# Mutations in a minibinder against a YjaA family protein

The target is a YjaA family stress response protein from Phytobacter ursingii.

Target sequence: MTVLYVQLYQNRMVVRNLTTRQQASGNHVFSNQRIIIANFFEAEGFLAHLIQQVAPRTFMHFIPWVGRLDILTHALEMNEGGLSAVEERAILEMTFGASHGKCQYPKVIDSETLLSDEEVLATLRGWNETAPHEQKPARGTKIIS

Starting binder sequence: QTDAELEIIEAFAVVRQQMQKSEYRFKVLGAISKAEYEAELQKYRKQMGEIYQSYVSNEKEKPASEKIEAMYLRRLALF

Backbone model:
């Protein structure tokens, strides 16, 4: 399982592969003044481009269980008051699409602080192994059902 | 909080459910080829983007954070 940490900024993304420690980043116009993902298709395509750089798809990825991704996507800007439900769902779906179906259950957070590699892994582990009734979204983060 | 926001969220759910069927047919049943699965995936990505872009096109008329936050709280019972 390859683990990716996706950081979303206004018109900028950073993708870090925590498994290989490779990182890719860049600027691309996909935000506007209010909404971090204003153009879904531009954002999705750019994210796919960055994912390809740090976790390249190979011909073996036609096999359903090969090249699976566990992705935490973090909105680090334009998140005052938390992401709306529509924005959060859009980021989730953008991440799924950008992974070419290799990330079945993308996770989205909107906290203000950049996470360390260890914090990303702990967050993903917590989502997958949540103790009953203990994990609650602080602001706009959804529990996976 | 708005009917438009609820409609958008419901449209996401419908399209997601359709994609789940295609994933089951490919990954579990082997009933469709990789090429057919990729076509369904592209259709899904297009549908999701179009649903969201319609919401963004209409967003300029309304304060987003408070209305969407209320809808989010109501929708927690669905997730």
């Amino acid at each position: 399982m390859t683990v990716l940490y996706v950081q979303l900024y206004q018109n900028r993304m950073v993708v870090r592969n925590l498994t290989t420690r490779q990182q890719a980043s860049g600027n691309h116009v996909f935000s506007n003044q209010r909404i971090i993902i204003a153009n879904f298709f531009e954002a999705e395509g750019f994210l796919a481009h960055l994912i390809q750089q740090v976790a390249p798809r190979t011909f073996m990825h036609f096999i359903p269980w090969v090249g699976r991704l566990d992705i935490l996507t973090h909105a680090l800007e334009m998140n005052e008051g938390g992401l709306s439900a529509v924005e959060e769902r859009a980021i989730l779906e953008m991440t799924f699409g950008a992974s070419h179906g290799k990330c079945q259950y993308p996770k989205v957070i909107d906290s203000e602080t950049l996470l360390s590699d260890e914090e990303v892994l702990a967050t993903l582990r917590g989502w997958n192994e949540t103790a009953p009734h203990e994990q609650k979204p602080a602001r706009g983060t959804k529990i996976i059902s | 909080q708005t009917d438009a926001e609820l409609e958008i969220i419901e449209a996401f759910a419908v399209v997601r459910q359709q994609m789940q069927k295609s994933e089951y047919r490919f990954k579990v049943l082997g009933a469709i080829s990789k090429a057919e699965y990729e076509a369904e995936l592209q259709k899904y990505r297009k549908q999701m983007g179009e649903i969201y872009q319609s919401y963004v096109s209409n967003e300029k008329e309304k304060p987003a954070s408070e209305k969407i936050e209320a809808m989010y709280l109501r929708r927690l019972a669905l997730f």

All structures and binding outcomes here are computational predictions, and none has been measured.

## 1. R45E and F79A

The predicted outcome for R45E with F79A is a loss of affinity. In the template (the best design so far), R45 on helix 2 forms a salt bridge with target E44 and packs against target G97. Glutamate keeps the packing on G97 but puts like charges side by side, and the pose shifts. Neither residue at loop position 79 holds a target contact, so repulsion is the likelier cause, though the mutations are not tested separately.

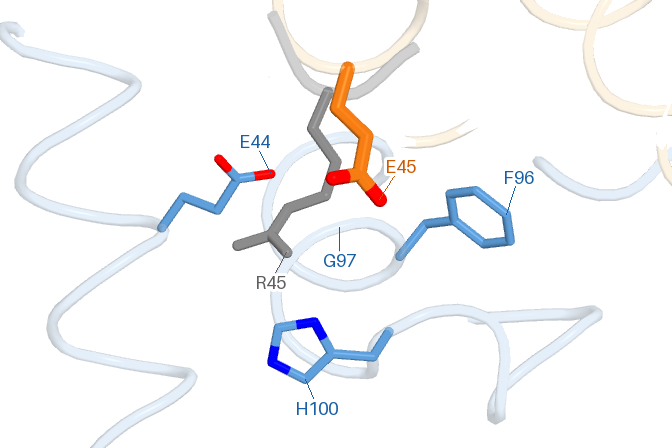
R45E with target E44, F96, G97 and H100, showing the old side chain in gray, the new one in orange and target residues in blue. The close-ups each come from a single predicted structure, whose polar contacts are dashed; the discussion ignores those that don't recur across predictions.

## 2. K60P

Carrying K60P, the modelled complex appears about as stable as the template. Neither lysine nor proline at this helix 2 position makes steady contact with the target. Proline often disrupts helices, but it seems tolerated here, just past the helix's binding residues. The template stays.

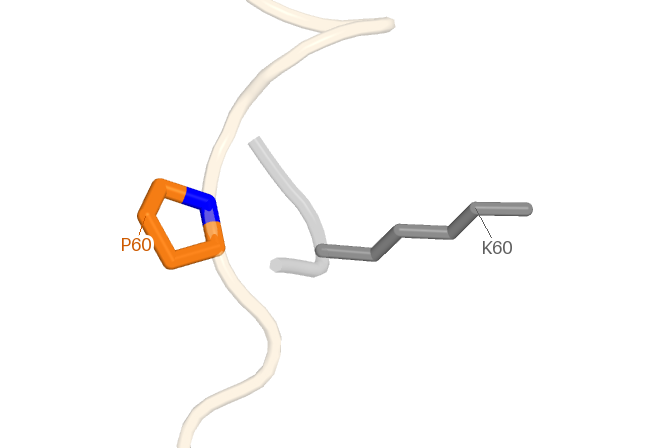
K60P, with no target residue near enough to be drawn.

## 3. K34E

The K34E mutant's predicted engagement with the target intensifies. K34, on helix 2, rests against target F62 but lies close to the positive charge of target R57. Glutamate preserves the packing and removes the charge conflict, which probably explains the gain, since no new salt bridge appears. Binder R75 also picks up a contact with target E80. This mutant becomes the template.

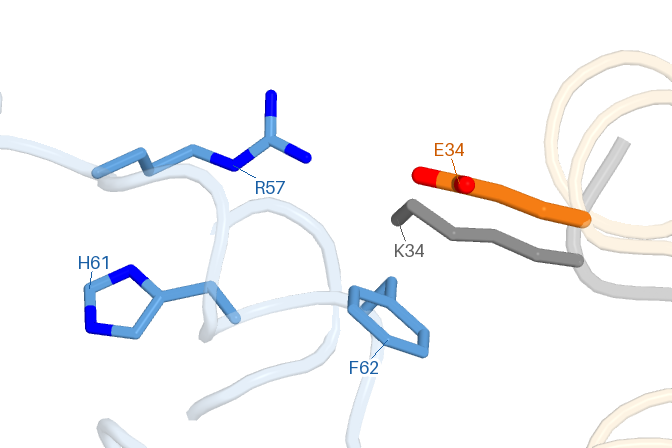
K34E with target R57, H61 and F62.

## 4. K27R and L41H

With K27R and L41H, predicted binding weakens sharply. K27, on helix 1, packs against target P64 and hydrogen bonds to target Q104 and the backbone of target G101. L41, on helix 2, lies against target F96 and H100. Neither replacement holds a contact. The pose shifts, binder E23 and Y44 leave target F96, and Y44 loses its hydrogen bond to target E93. This end of the interface appears to loosen, but the blame cannot be divided between the mutations.

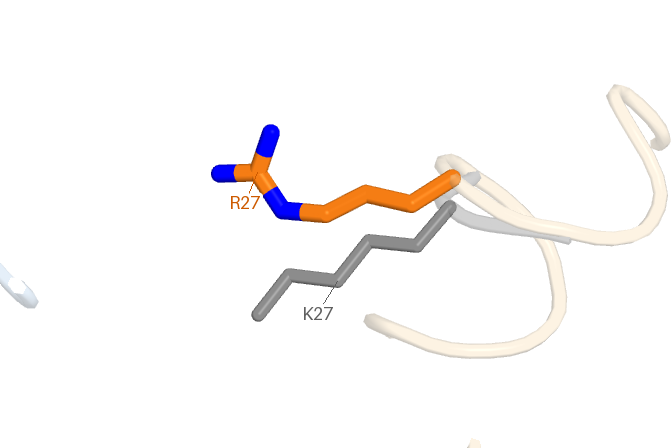
K27R, with the old binder laid onto the new pose and no target residue in range.

## 5. F26Y

For F26Y, the prediction is essentially no change in affinity. F26, on helix 1, only grazes target F62 and P64. The tyrosine hydroxyl adds a hydrogen bond to the backbone of target F62, which may do little more than replace a bond to water. The contact between binder R75 and target E80 lapses without evident cost. The template is retained.

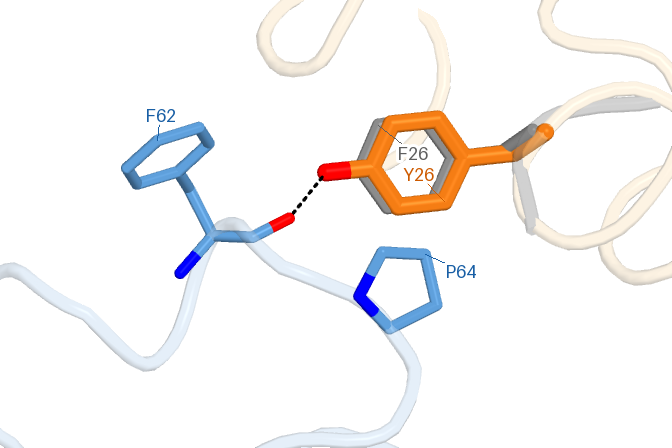
F26Y with target F62 and P64.

## 6. K27Q and Y44D

Carrying K27Q and Y44D, the computed complex appears far less stable than the template. Q27 still touches target P64 but lacks the lysine's hydrogen bonds. Y44, on helix 2, hydrogen bonds to target E93 and packs against target F96, whereas the short, acidic aspartate does neither. The pose moves, and binder E23 and L41 also lose hold of target F96. Uncovering that aromatic ring plausibly contributes, though either mutation could drive the loss.

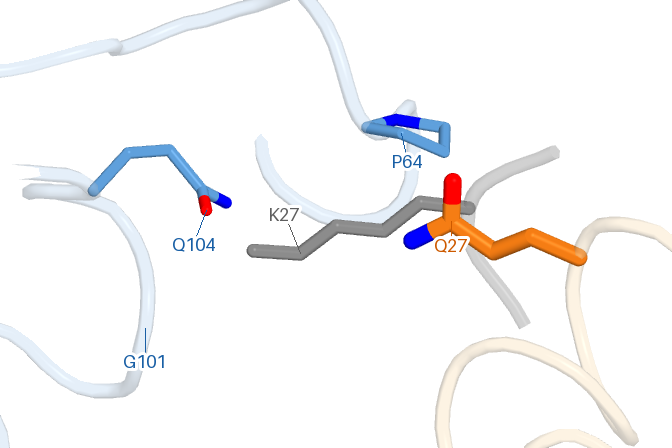
K27Q with target P64, G101 and Q104.

## 7. E38N and R75K

With E38N and R75K, engagement with the target likely remains steady. On helix 2, N38 gives up the glutamate's packing and hydrogen bond with target H100. On helix 3, K75 loses the arginine's salt bridge to target E80 and only brushes target G81. The lost contacts seem dispensable, although a new hydrogen bond from binder R45 to the backbone of target G97 may compensate in part. Neither mutation is kept.

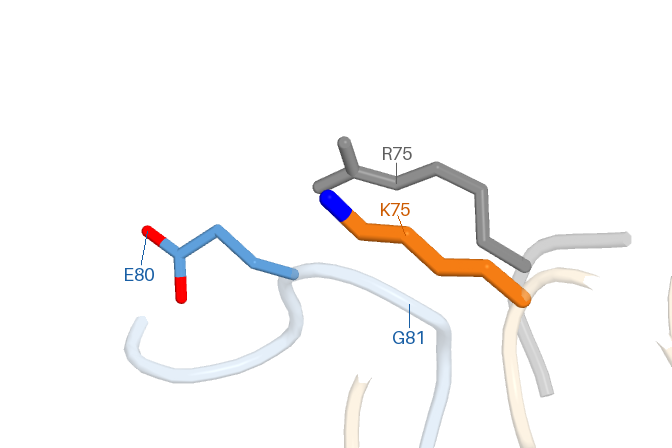
R75K with target E80 and G81.

## 8. I9W

With I9W, modelled binding weakens. I9, on helix 1, sits against target A85 and V86, while tryptophan retains only A85. A compact, branched side chain apparently fits this hydrophobic patch better than a broad ring.

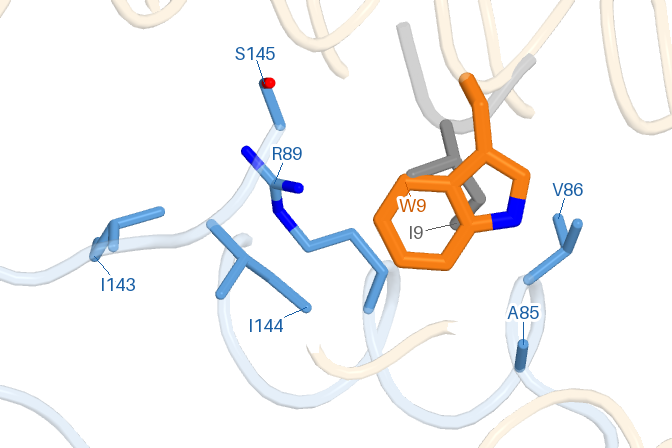
I9W with target A85, V86, R89 and I143 to S145.

## 9. Y52F and A77L

Y52F with A77L gives a predicted loss of affinity. Y52, on helix 2, packs among target I37, F40, V86 and A90 and hydrogen bonds to the I37 backbone. Phenylalanine keeps the other packing but loses I37 entirely. Position 77, on helix 3, is out of contact before and after. The missing hydroxyl is therefore the likelier cause, although an indirect effect of A77L is not excluded.

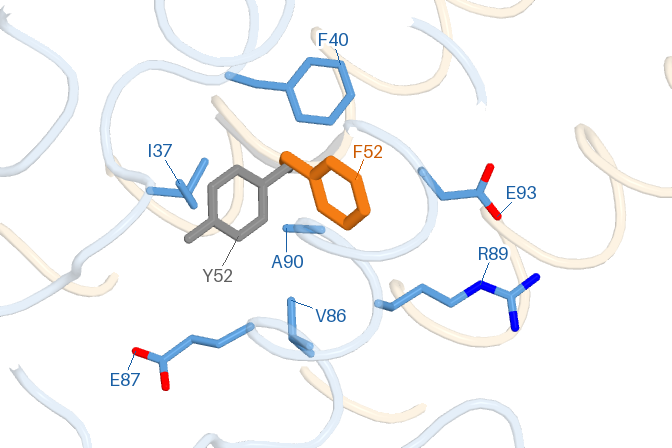
Y52F with target I37, F40, V86, A90 and neighbouring residues.

## 10. K46R

Carrying K46R, the predicted complex appears about as stable as the template. Both side chains at this helix 2 position merely skim target F41. The charge is conserved and the larger group finds no new partner, so the template stands.

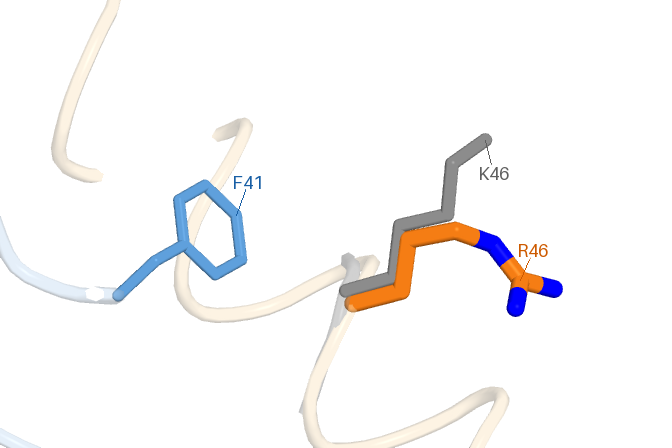
K46R with target F41.

## 11. L41V and K67Q

The engagement of the L41V and K67Q mutant likely fades. The shorter valine touches target H100 and G101 but no longer reaches target F96. Q67, on helix 3, removes a positive charge near target R34, which should in principle help. However, the pose shifts and binder I9 loses target V86. Poorer packing may outweigh the electrostatic relief, but neither mutation is isolated.

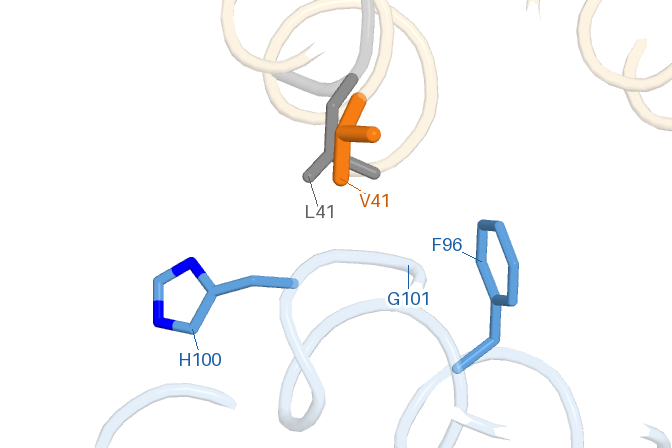
L41V with target F96, H100 and G101.

## 12. E34L and M71Q

With E34L and M71Q, predicted binding holds steady despite a shift in pose. L34 packs against target F62 as the glutamate does, while Q71 drops the methionine's faint contact from helix 3 to target E80. Since an uncharged residue seems to serve equally well, the benefit of K34E probably comes from removing the lysine's charge. The template keeps E34 and M71.

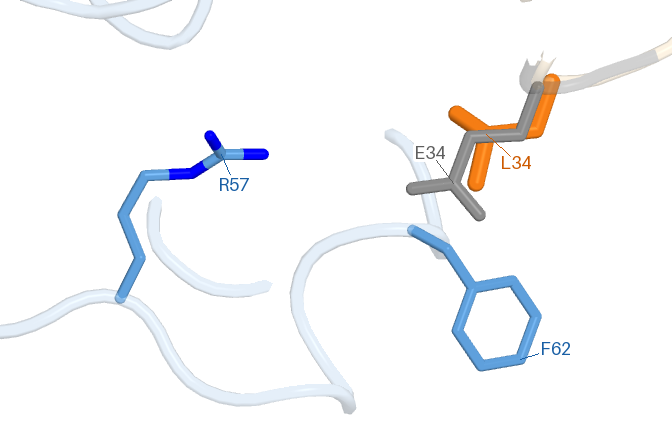
E34L with target R57 and F62.

## 13. Q20E

Q20E is predicted to leave affinity about the same. Neither glutamine nor glutamate at this helix 1 position holds a steady target contact, so the added charge has no lasting partner in this model. The template is unchanged.

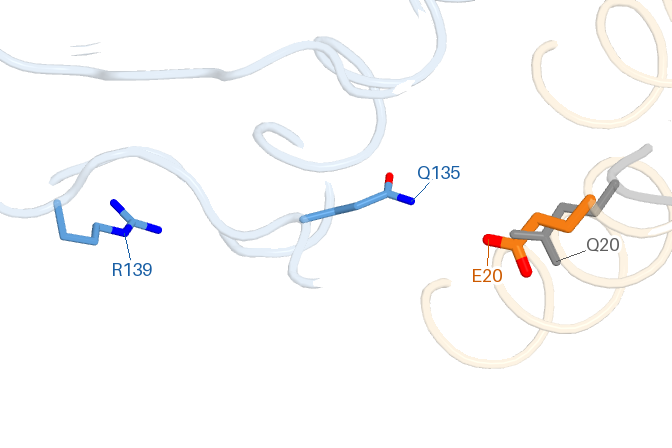
Q20E with target Q135 and R139.

## 14. F12H

Carrying F12H, the modelled complex appears less stable than the template. Both rings pack from helix 1 against target R89, but the histidine mutant shifts its pose, and binder I9 comes away from target A85 and V86. The larger, more hydrophobic phenylalanine may be needed to seat this part of the helix.

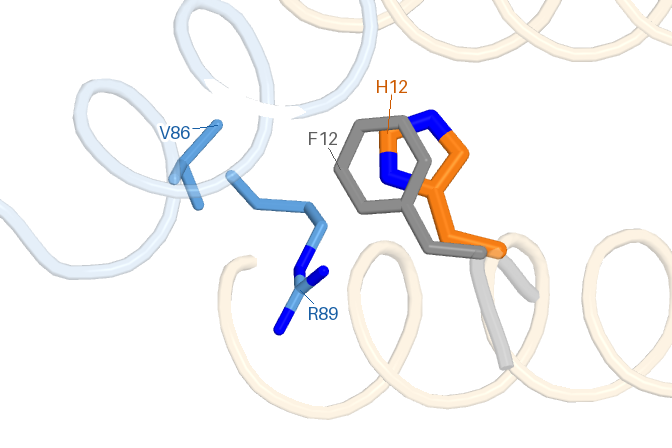
F12H with target V86 and R89.

## 15. L41N and V56Y

With L41N and V56Y, predicted engagement with the target falls steeply. In the template, L41 covers target F96 and H100, and V56, also on helix 2, packs against target I35. The mutant cannot be placed reliably on the target, so its contacts offer no explanation. Asparagine may provide too little packing, or tyrosine may crowd the site that valine fills.

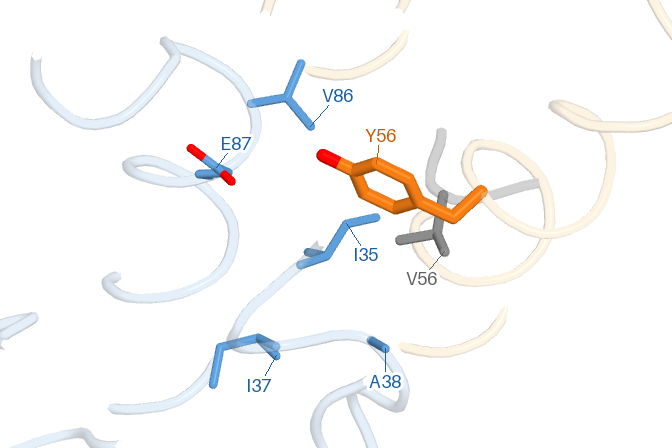
V56Y with target I35, I37, A38, V86 and E87.

## 16. Q20E and G49H

With Q20E and G49H, predicted binding improves. G49, on helix 2, hardly reaches target F40 and F41, whereas the histidine ring packs against both. E20 now hydrogen bonds to target Y105 and forms a salt bridge with target K136. Binder F12 gains target A90, although binder L41 loses target F96. Because Q20E alone has little effect, filling the space beside the two phenylalanines probably drives the gain, perhaps with help from E20. Both mutations enter the template.

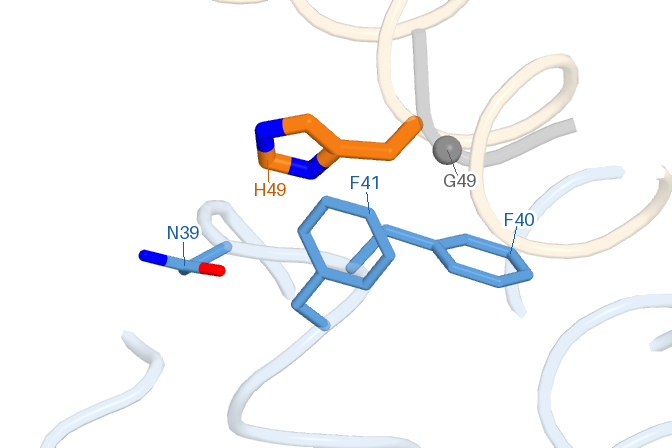
G49H with target N39, F40 and F41.

## 17. L41H and R45S

The predicted outcome for L41H with R45S is a gain of affinity. In this template L41 touches only target H100. H41 keeps that contact, packs against target G97, and hydrogen bonds to the G97 backbone and target E44. S45 trades the arginine's salt bridge for a hydrogen bond to target E44 and packs against target F41. The pose shifts, with binder E23 and K27 bonding to the backbone of target G101 and H100, respectively.

L41H is also present in mutant 4, which fares much worse, so its value appears to depend on its surroundings. The small serine may give histidine room to reach target E44, and this mutant also retains K27. Both mutations are kept, and neither can be credited alone.

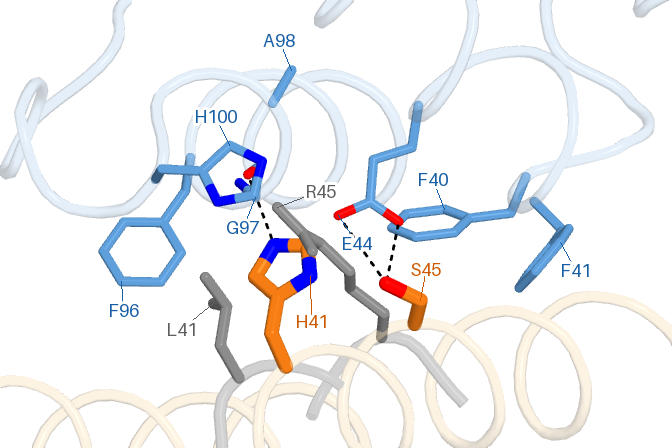
R45S and L41H with target F40, F41, E44, F96, G97, A98 and H100.

## The final design

Mutant 17 is the best overall, carrying Q20E, K34E, L41H, R45S and G49H. Its interface is modelled with confidence, and it is predicted to bind far better than the starting design.

Final binder sequence: QTDAELEIIEAFAVVRQQMEKSEYRFKVLGAISEAEYEAEHQKYSKQMHEIYQSYVSNEKEKPASEKIEAMYLRRLALF

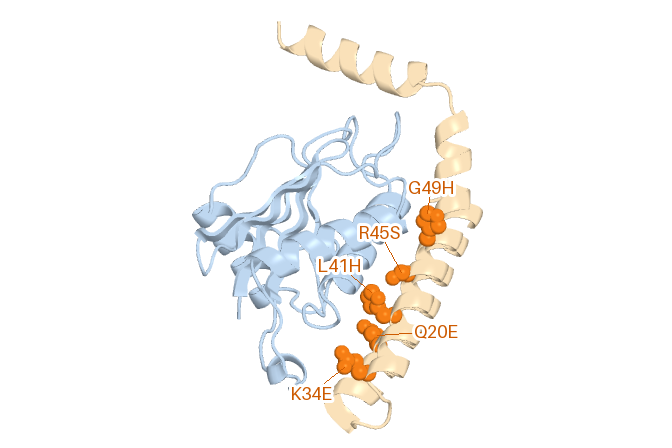
The final complex, with the target in pale blue, the binder in pale orange and side chains that differ from the start as orange spheres.

## What the target wants from a binder

The predictions favor an interface carried by helices 1 and 2. On helix 1, they prefer a compact aliphatic residue at 9 against target A85 and V86, and phenylalanine at 12 against target R89. On helix 2, they favor a ring at 49 against target F40 and F41, and tyrosine at 52, which both packs and bonds to the target I37 backbone. Near target E44, the best combination tested is histidine at 41 with serine at 45.

Binder R16 and Y44 engage target E93 and F96, K27 bonds to the target loop around H100, and V56 packs against target I35. These seem worth keeping, although R16 is never varied and the others only in pairs.

The models argue against a positive charge at 34 near target R57, a negative charge at 45 near target E44, and a bulky ring at 9. Peripheral changes at 26, 38, 46, 60, 71 and 75 make little predicted difference.